# Reshaping a helical minibinder against UPF0102 protein CLV89_10665

The target was CLV89_10665, a UPF0102 family protein from Alphaproteobacteria. Its binding site combined helices, strands and loops into a largely hydrophobic surface with some polar and charged groups.

Target sequence: MGQGGSERGRRAHIAGAAAEDVAIRAYLDRGYTLAETRWRCPHGEIDLILRNGAQVIFAEVKSSATRDKAAARITAGQMQRVMASASVFLDGEPQGQLTDVRLDVVLVWGVGEVEILENAYGHG

The binder was a 68-residue miniprotein with three helices.

Starting sequence: NRIREELRKAMEEELKAIEEEFIEVVPELSEEEKKEIEKIEEKARKENNPFLLILALYRFIEKIREAR

Predicted structure:
Amino acid sequence: MGQGGSERGRRAHIAGAAAEDVAIRAYLDRGYTLAETRWRCPHGEIDLILRNGAQVIFAEVKSSATRDKAAARITAGQMQRVMASASVFLDGEPQGQLTDVRLDVVLVWGVGEVEILENAYGHG
Amino acid sequence: NRIREELRKAMEEELKAIEEEFIEVVPELSEEEKKEIEKIEEKARKENNPFLLILALYRFIEKIREAR
Repeated sequence: MGQGGSERGRRAHIAGAAAEDVAIRAYLDRGYTLAETRWRCPHGEIDLILRNGAQVIFAEVKSSATRDKAAARITAGQMQRVMASASVFLDGEPQGQLTDVRLDVVLVWGVGEVEILENAYGHG
Repeated sequence: NRIREELRKAMEEELKAIEEEFIEVVPELSEEEKKEIEKIEEKARKENNPFLLILALYRFIEKIREAR
């Protein structure tokens, strides 16, 4: 029950940059490469941008003490800003708005548990 | 699962909203832009990937409005 991460004395769940680092490692372990972190444009910020060949993956990291609480941090306003920001990023890609894209949500909880919800808004 | 269902609903709502906004700019699209959006719509449909279409609609609306 009580978990110490790699640092003695930690009692809180992983959050912020540490949660993003957990998410990044999870993608790298699966063979993805990292394109950007905390990428900003006038419409907002995207937590992670990954590549798998020509495919671009936009990932939002949600962290909390538990999986269900991490999932509850998703809001409609954040989604709209991510979508507007992602559209700007794609203008710089070789295939532009025809680029193969995926939107993931990464849930991080506890002291480093992670779940990637691939294609989080797709039907299959 | 409930998380994916909630995310899917949010995506559907966003798609509906942006499509309604897009209708207002359709008359201003060039022939080239019309062909581009048609390709994107087809790809999104084939892949069941509304995210792709939403991104493109955002970008076309923004570009048309900036050009005014």

All structures and binding outcomes described here were computed, and none was measured. Each candidate was built from, and compared with, the parent sequence, meaning the best design up to that point.

## 1. L7K

Leu7, in the binder's first helix, rested against target Ile74, Val105 and Ala120. For the L7K variant, the predicted strength of binding shrank sharply.

No reliable bound arrangement emerged. Lysine probably brought a charge among nonpolar side chains that could not compensate for its loss of water. The parent sequence was kept.

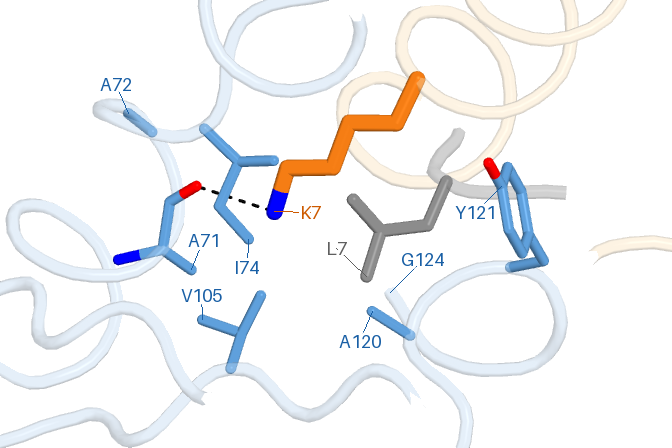
The L7K replacement, with the old side chain in gray, the new one in orange, and target residues including Ile74, Val105 and Ala120 in blue. In every panel, a dashed line is a polar contact in that particular model; the text follows the consensus of the predictions, so the two can differ.

## 2. R8V

Binder Arg8, also in the first helix, lay against target His123. The R8V variant was expected to bind the target about as well as the parent sequence.

Valine touched target Gly122 and His123. Binder Glu12 gained a hydrogen bond to that histidine, while binder Arg4 lost contact with target Leu117. These small changes may have cancelled out, and the replacement was not adopted.

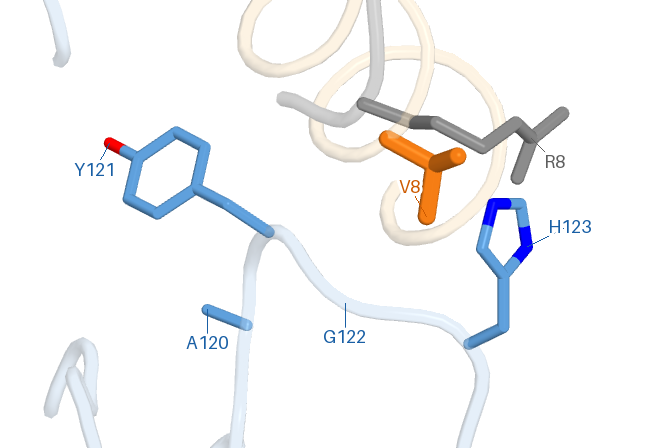
The R8V replacement beside target Tyr121, Gly122 and His123.

## 3. R4L, E14Q, K43L and Y58V

This candidate altered all three helices. Binder Arg4 touched target Leu117 and hydrogen-bonded to the backbone of target Glu118, while binder Glu14 met target Gln80 and Met83. Binder Lys43 lay against target Leu98, and binder Tyr58 against target Met83 and Ala84. The variant showed greatly reduced binding in the prediction and was set aside.

It could not be placed on the target with confidence. Leucine cannot make arginine's side-chain hydrogen bond, which may have mattered, but the four effects could not be separated.

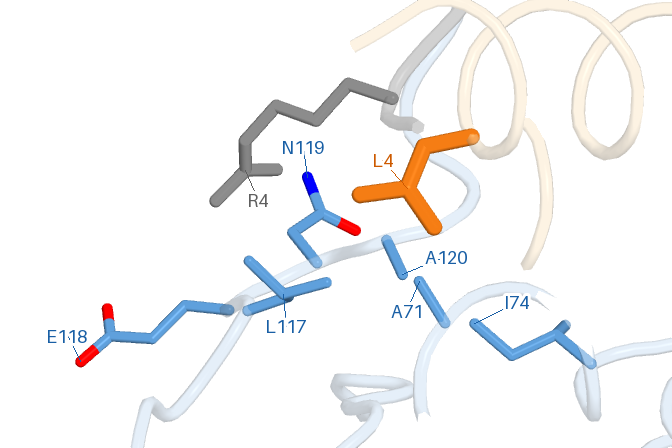
The R4L replacement near target Leu117, Glu118 and Asn119.

## 4. L55F

Leu55, in the binder's third helix, sat against target Met83, Ala86 and Ser87. For the L55F variant, the modelled strength of binding fell, so leucine stayed.

The bound geometry was too uncertain to assign new contacts. A rigid aromatic ring was plausibly too bulky so close to the target helix.

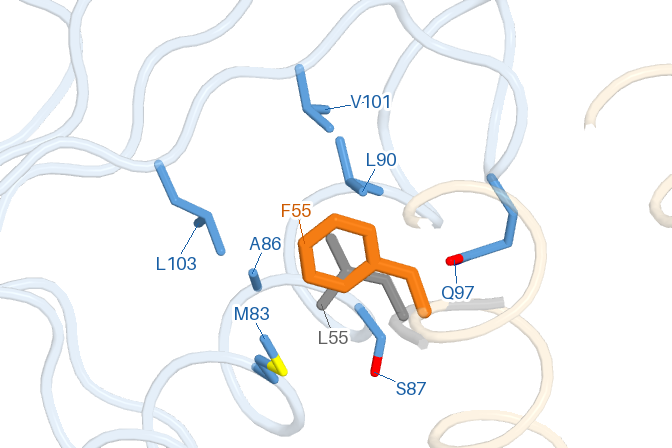
The L55F replacement among target Met83, Ala86, Ser87 and Leu90.

## 5. L7V and A10I

In the first helix, binder Leu7 contacted target Ile74, Val105 and Ala120, whereas binder Ala10 had no consistent partner. The L7V/A10I variant was predicted to bind far more avidly than the parent sequence, and took its place.

Binder Val7 kept target Ile74 and Ala120 and exchanged Val105 for Tyr121. Binder Ile10 reached target Ala76 and Met79. Elsewhere, binder Ile3 picked up target Leu117, and binder Leu55 met target Leu90. The hydrophobic interface seemed to have widened, although neither replacement was tested alone.

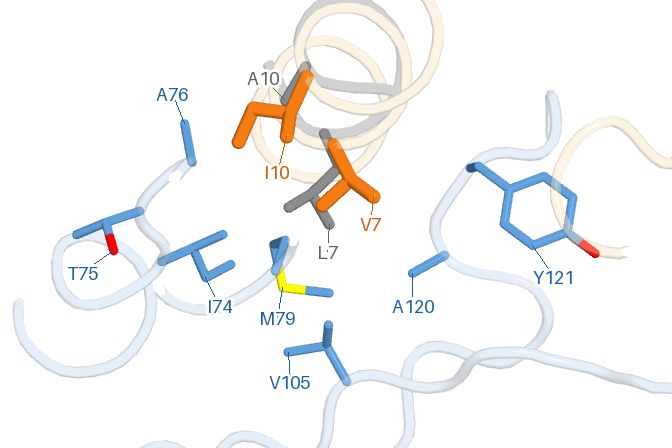
The L7V and A10I replacements with target Ile74, Ala76, Met79, Ala120 and Tyr121.

## 6. E6K

Glu6, in the binder's first helix, made no lasting contact with the target. The E6K variant showed improved binding in the prediction and became the parent sequence.

Lysine lay along target Ile74 and hydrogen-bonded to its backbone. The likely advantage was that lysine offers both a hydrocarbon stem for packing and an amino group that can donate to a backbone carbonyl, which charged glutamate cannot do.

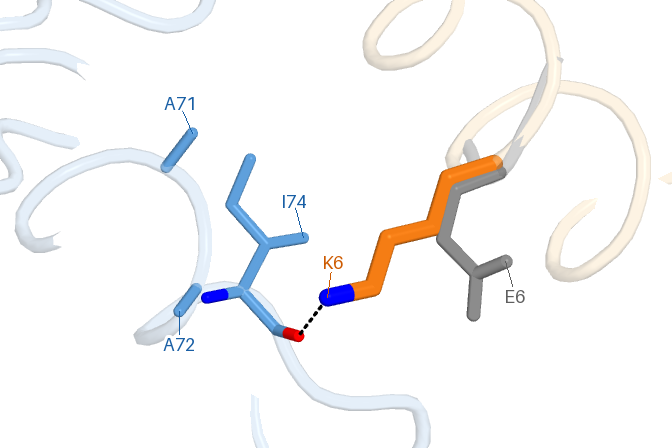
The E6K replacement beside target Ala71, Ala72 and Ile74.

## 7. I3L, A56E, R59K and E62K

Binder Ile3, in the first helix, touched target Ala71 and Leu117. In the third helix, binder Ala56 grazed target Gln97, binder Arg59 met that glutamine and formed a salt bridge with target Asp91, and binder Glu62 touched target His43. With all four replaced, the computed strength of binding dropped steeply, and the candidate was discarded.

No dependable complex was obtained. A disturbed salt bridge or a poorly accommodated charge at binder position 56 may have contributed, but the cause remained open.

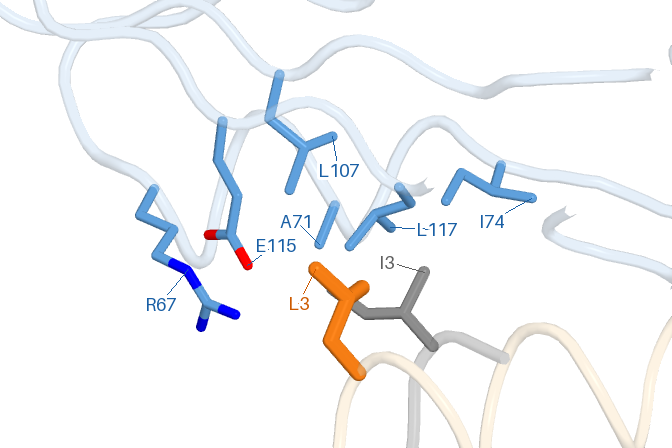
The I3L replacement near target Ala71, Leu107 and Leu117.

## 8. I54Y and Y58F

In the third helix, binder Ile54 and Tyr58 both leaned on target Met83, and the tyrosine also touched target Ala84. The I54Y/Y58F variant was expected to bind far less avidly than the parent sequence, which was retained.

Binder Tyr54 still met target Met83, but binder Phe58 kept only target Ala84. Contacts along the first helix also shifted, with some gained and others lost, including the packing of binder Lys6 against target Ile74. The larger ring at position 54 may have changed how the binder sat, though its effect was not isolated.

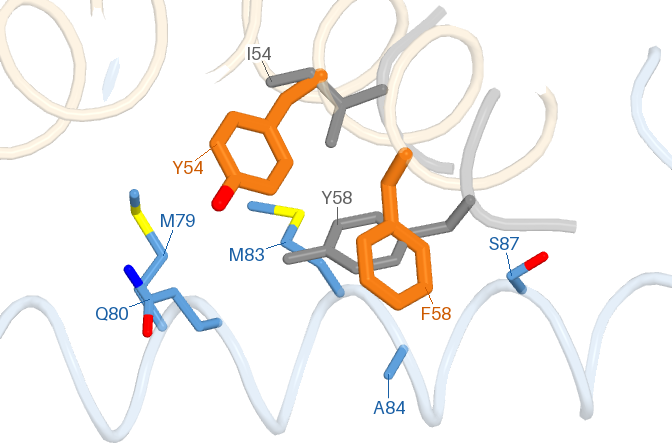
The I54Y and Y58F replacements with target Gln80, Met83 and Ala84.

## 9. I54V

Here binder Ile54, which touched target Met83, was replaced alone. The I54V variant showed reduced binding in the model and was not kept.

Valine still touched the methionine, so the contacts did not explain the loss. Being one carbon smaller, it perhaps filled the space less completely.

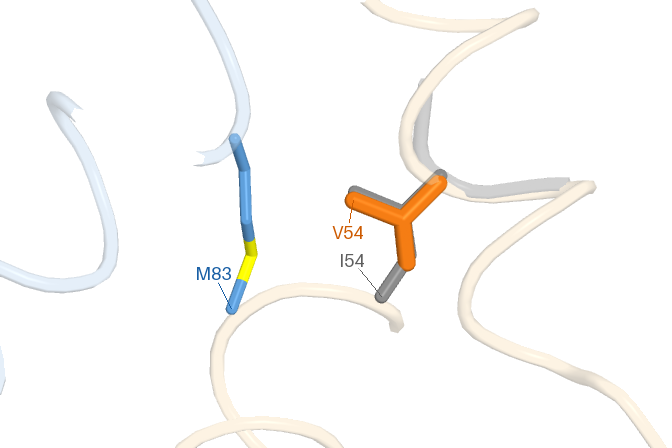
The I54V replacement beside target Met83.

## 10. R4W and E14L

In the parent's first helix, binder Arg4 now hydrogen-bonded to the backbone of target Glu118 and Asn119 and touched target Ala120. Binder Glu14 hydrogen-bonded to target Gln80 and lay against it and target Met83. For the R4W/E14L variant, the predicted strength of binding shrank greatly, and the parent sequence stood.

Binder Trp4 spread over target Leu117, Glu118, Ala120 and His123, while binder Leu14 met target Met79 and Gln80. Both positions lost their hydrogen bonds, and among other shifts, binder Val7 and Arg8 stopped packing against target Tyr121. The added nonpolar surface apparently did not make up for these losses.

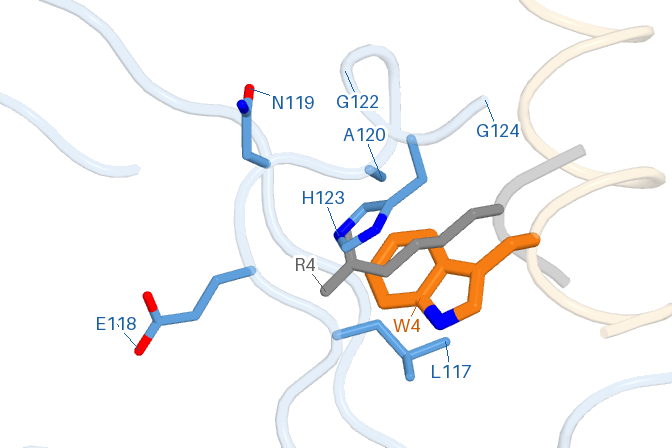
The R4W replacement with target Leu117, Glu118, Ala120 and His123.

## 11. I40S

Ile40, in the binder's second helix, nestled against Gln97 and Leu98 in a target loop. The I40S variant was predicted to bind much less avidly than the parent sequence and was dropped.

Serine only brushed those residues. Binder Leu52 also lost target Val101, although binder Leu55 gained a backbone hydrogen bond to target Ser87. A small polar side chain probably left the loop's leucine without adequate hydrophobic cover.

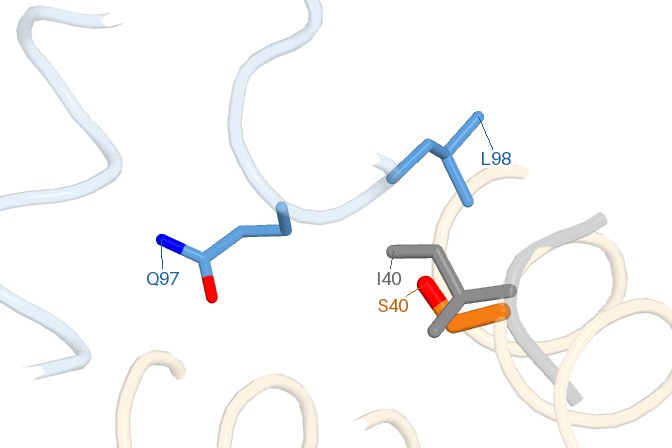
The I40S replacement beside target Gln97 and Leu98.

## 12. F51I

Phe51, early in the binder's third helix, was surrounded by target Phe58, Met83, Val101, Arg102, Leu103 and Tyr121. The F51I variant showed weaker computed binding, so phenylalanine remained.

Of those target partners, isoleucine retained only Leu103 and Tyr121. Some contacts appeared elsewhere, but binder Asn49 lost its hydrogen bond to target Tyr121. The shorter, branched side chain probably could not fill the pocket that the ring had occupied.

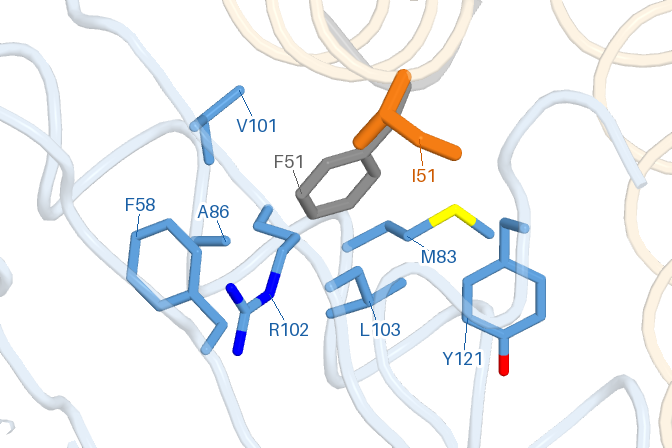
The F51I replacement among target Phe58, Met83, Val101, Leu103 and Tyr121.

## 13. M11L, E36L, L55V and Y58K

Binder Met11, in the first helix, touched target Met83 and Tyr121, while binder Glu36, in the second, had no regular partner. In the third, binder Leu55 met target Met83, Ala86, Ser87 and Leu90, and binder Tyr58 met target Met83 and Ala84. For the combined variant, the predicted strength of binding grew, and all four replacements entered the parent sequence.

Binder Leu11 added target Leu103 to the earlier contacts, and binder Leu36 reached target Leu98. Binder Val55 gave up only target Leu90, while binder Lys58 kept the tyrosine's partners, presumably through its hydrocarbon stem. The new leucine-to-leucine contacts offered a plausible explanation, but the gain belonged to the set as a whole.

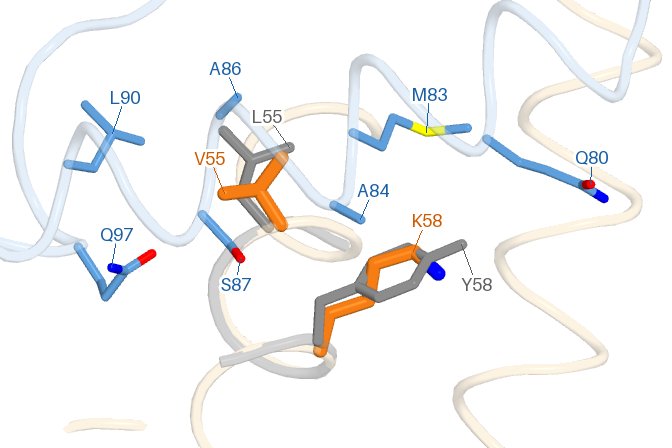
The L55V and Y58K replacements with target Met83, Ala84, Ala86 and Ser87.

## 14. I3V and E21K

In the first helix, binder Ile3 lay against target Ala71 and Leu117, and binder Glu21 had no persistent target contact. The I3V/E21K variant was expected to bind about as well as the parent sequence, which stayed in place.

Binder Val3 kept target Leu117 but lost Ala71, and binder Lys21 found no stable partner. This suggested that the alanine contact contributed little.

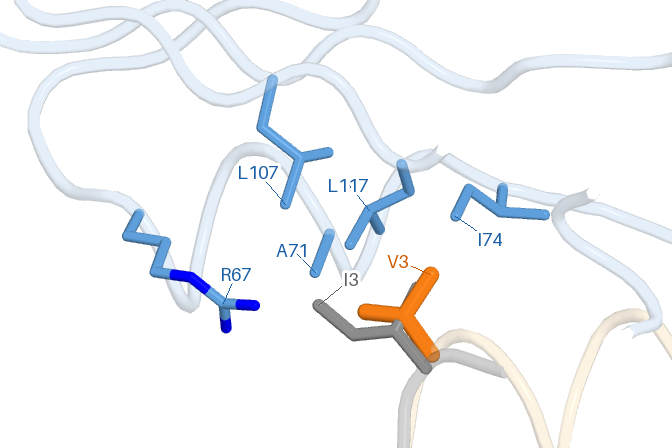
The I3V replacement near target Ala71 and Leu117.

## 15. I54T

Binder Ile54 still rested on target Met83 from the third helix. The I54T variant showed reduced binding in the prediction and was not carried forward.

Threonine preserved that contact, leaving no obvious structural cause. Like valine, it is smaller than isoleucine and may have packed more loosely, and its hydroxyl was probably a poor match for methionine.

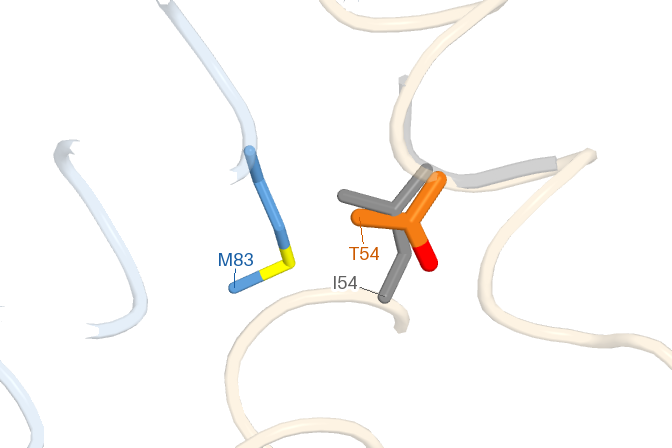
The I54T replacement beside target Met83.

## 16. L11W and E47R

Binder Leu11, in the first helix, fitted against target Met83, Leu103 and Tyr121. Binder Glu47, in the second, sat near target Asp100, another negative charge. For the L11W/E47R variant, the modelled strength of binding fell sharply, and the candidate was rejected.

Binder Arg47 formed a salt bridge with target Asp100, and binder Trp11 added target Met79. However, binder Arg8 lost its packing against target Tyr121 and its hydrogen bonds to the backbone of target Tyr121 and Gly122. Bulky tryptophan may have pried the first helix from that loop, masking any benefit of the salt bridge.

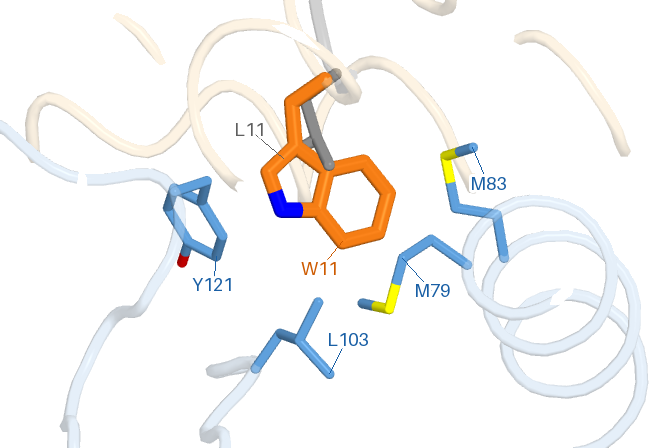
The L11W replacement among target Met79, Met83, Leu103 and Tyr121.

## The final design and what the predictions favored

The best design was candidate 13, which carried E6K, L7V, A10I, M11L, E36L, L55V and Y58K. It was predicted to bind far better than the starting sequence, and its interface was modelled with confidence.

Final sequence: NRIREKVRKILEEELKAIEEEFIEVVPELSEEEKKLIEKIEEKARKENNPFLLIVALKRFIEKIREAR

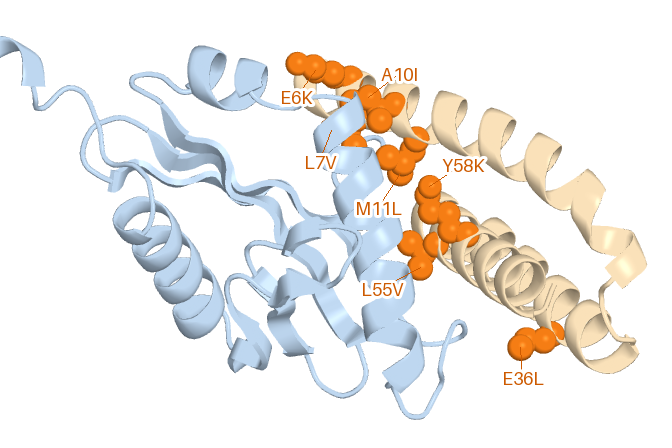
The whole final complex, with the target in pale blue, the binder in pale orange, and side chains that differ from the start as orange spheres.

The predictions favored a hydrophobic core of closely matched sizes. Single replacements supported an aromatic ring at binder position 51, reaching the target's strands, isoleucine at 54 against target Met83, and isoleucine at 40 against target Gln97 and Leu98. Grouped replacements supported aliphatic side chains at binder positions 7, 10, 11, 36 and 55.

Around this core, the predictions favored long polar side chains, most clearly binder Lys6, bonded to the backbone of target Ile74. The best design also kept binder Arg4 on the backbone of target Glu118 and Asn119, binder Glu14 on target Gln80, and binder Arg59 and Lys63 paired with target Asp91, although none of these was tested alone. Binder positions 3 and 8 tolerated valine, and position 58 accepted lysine.

The predictions argued against lysine at binder position 7, phenylalanine at 55, and smaller side chains at 40, 51 or 54. Less directly, they disfavored large aromatic rings at 11 and 54, and nonpolar side chains in place of the hydrogen-bonding ones at 4 and 14.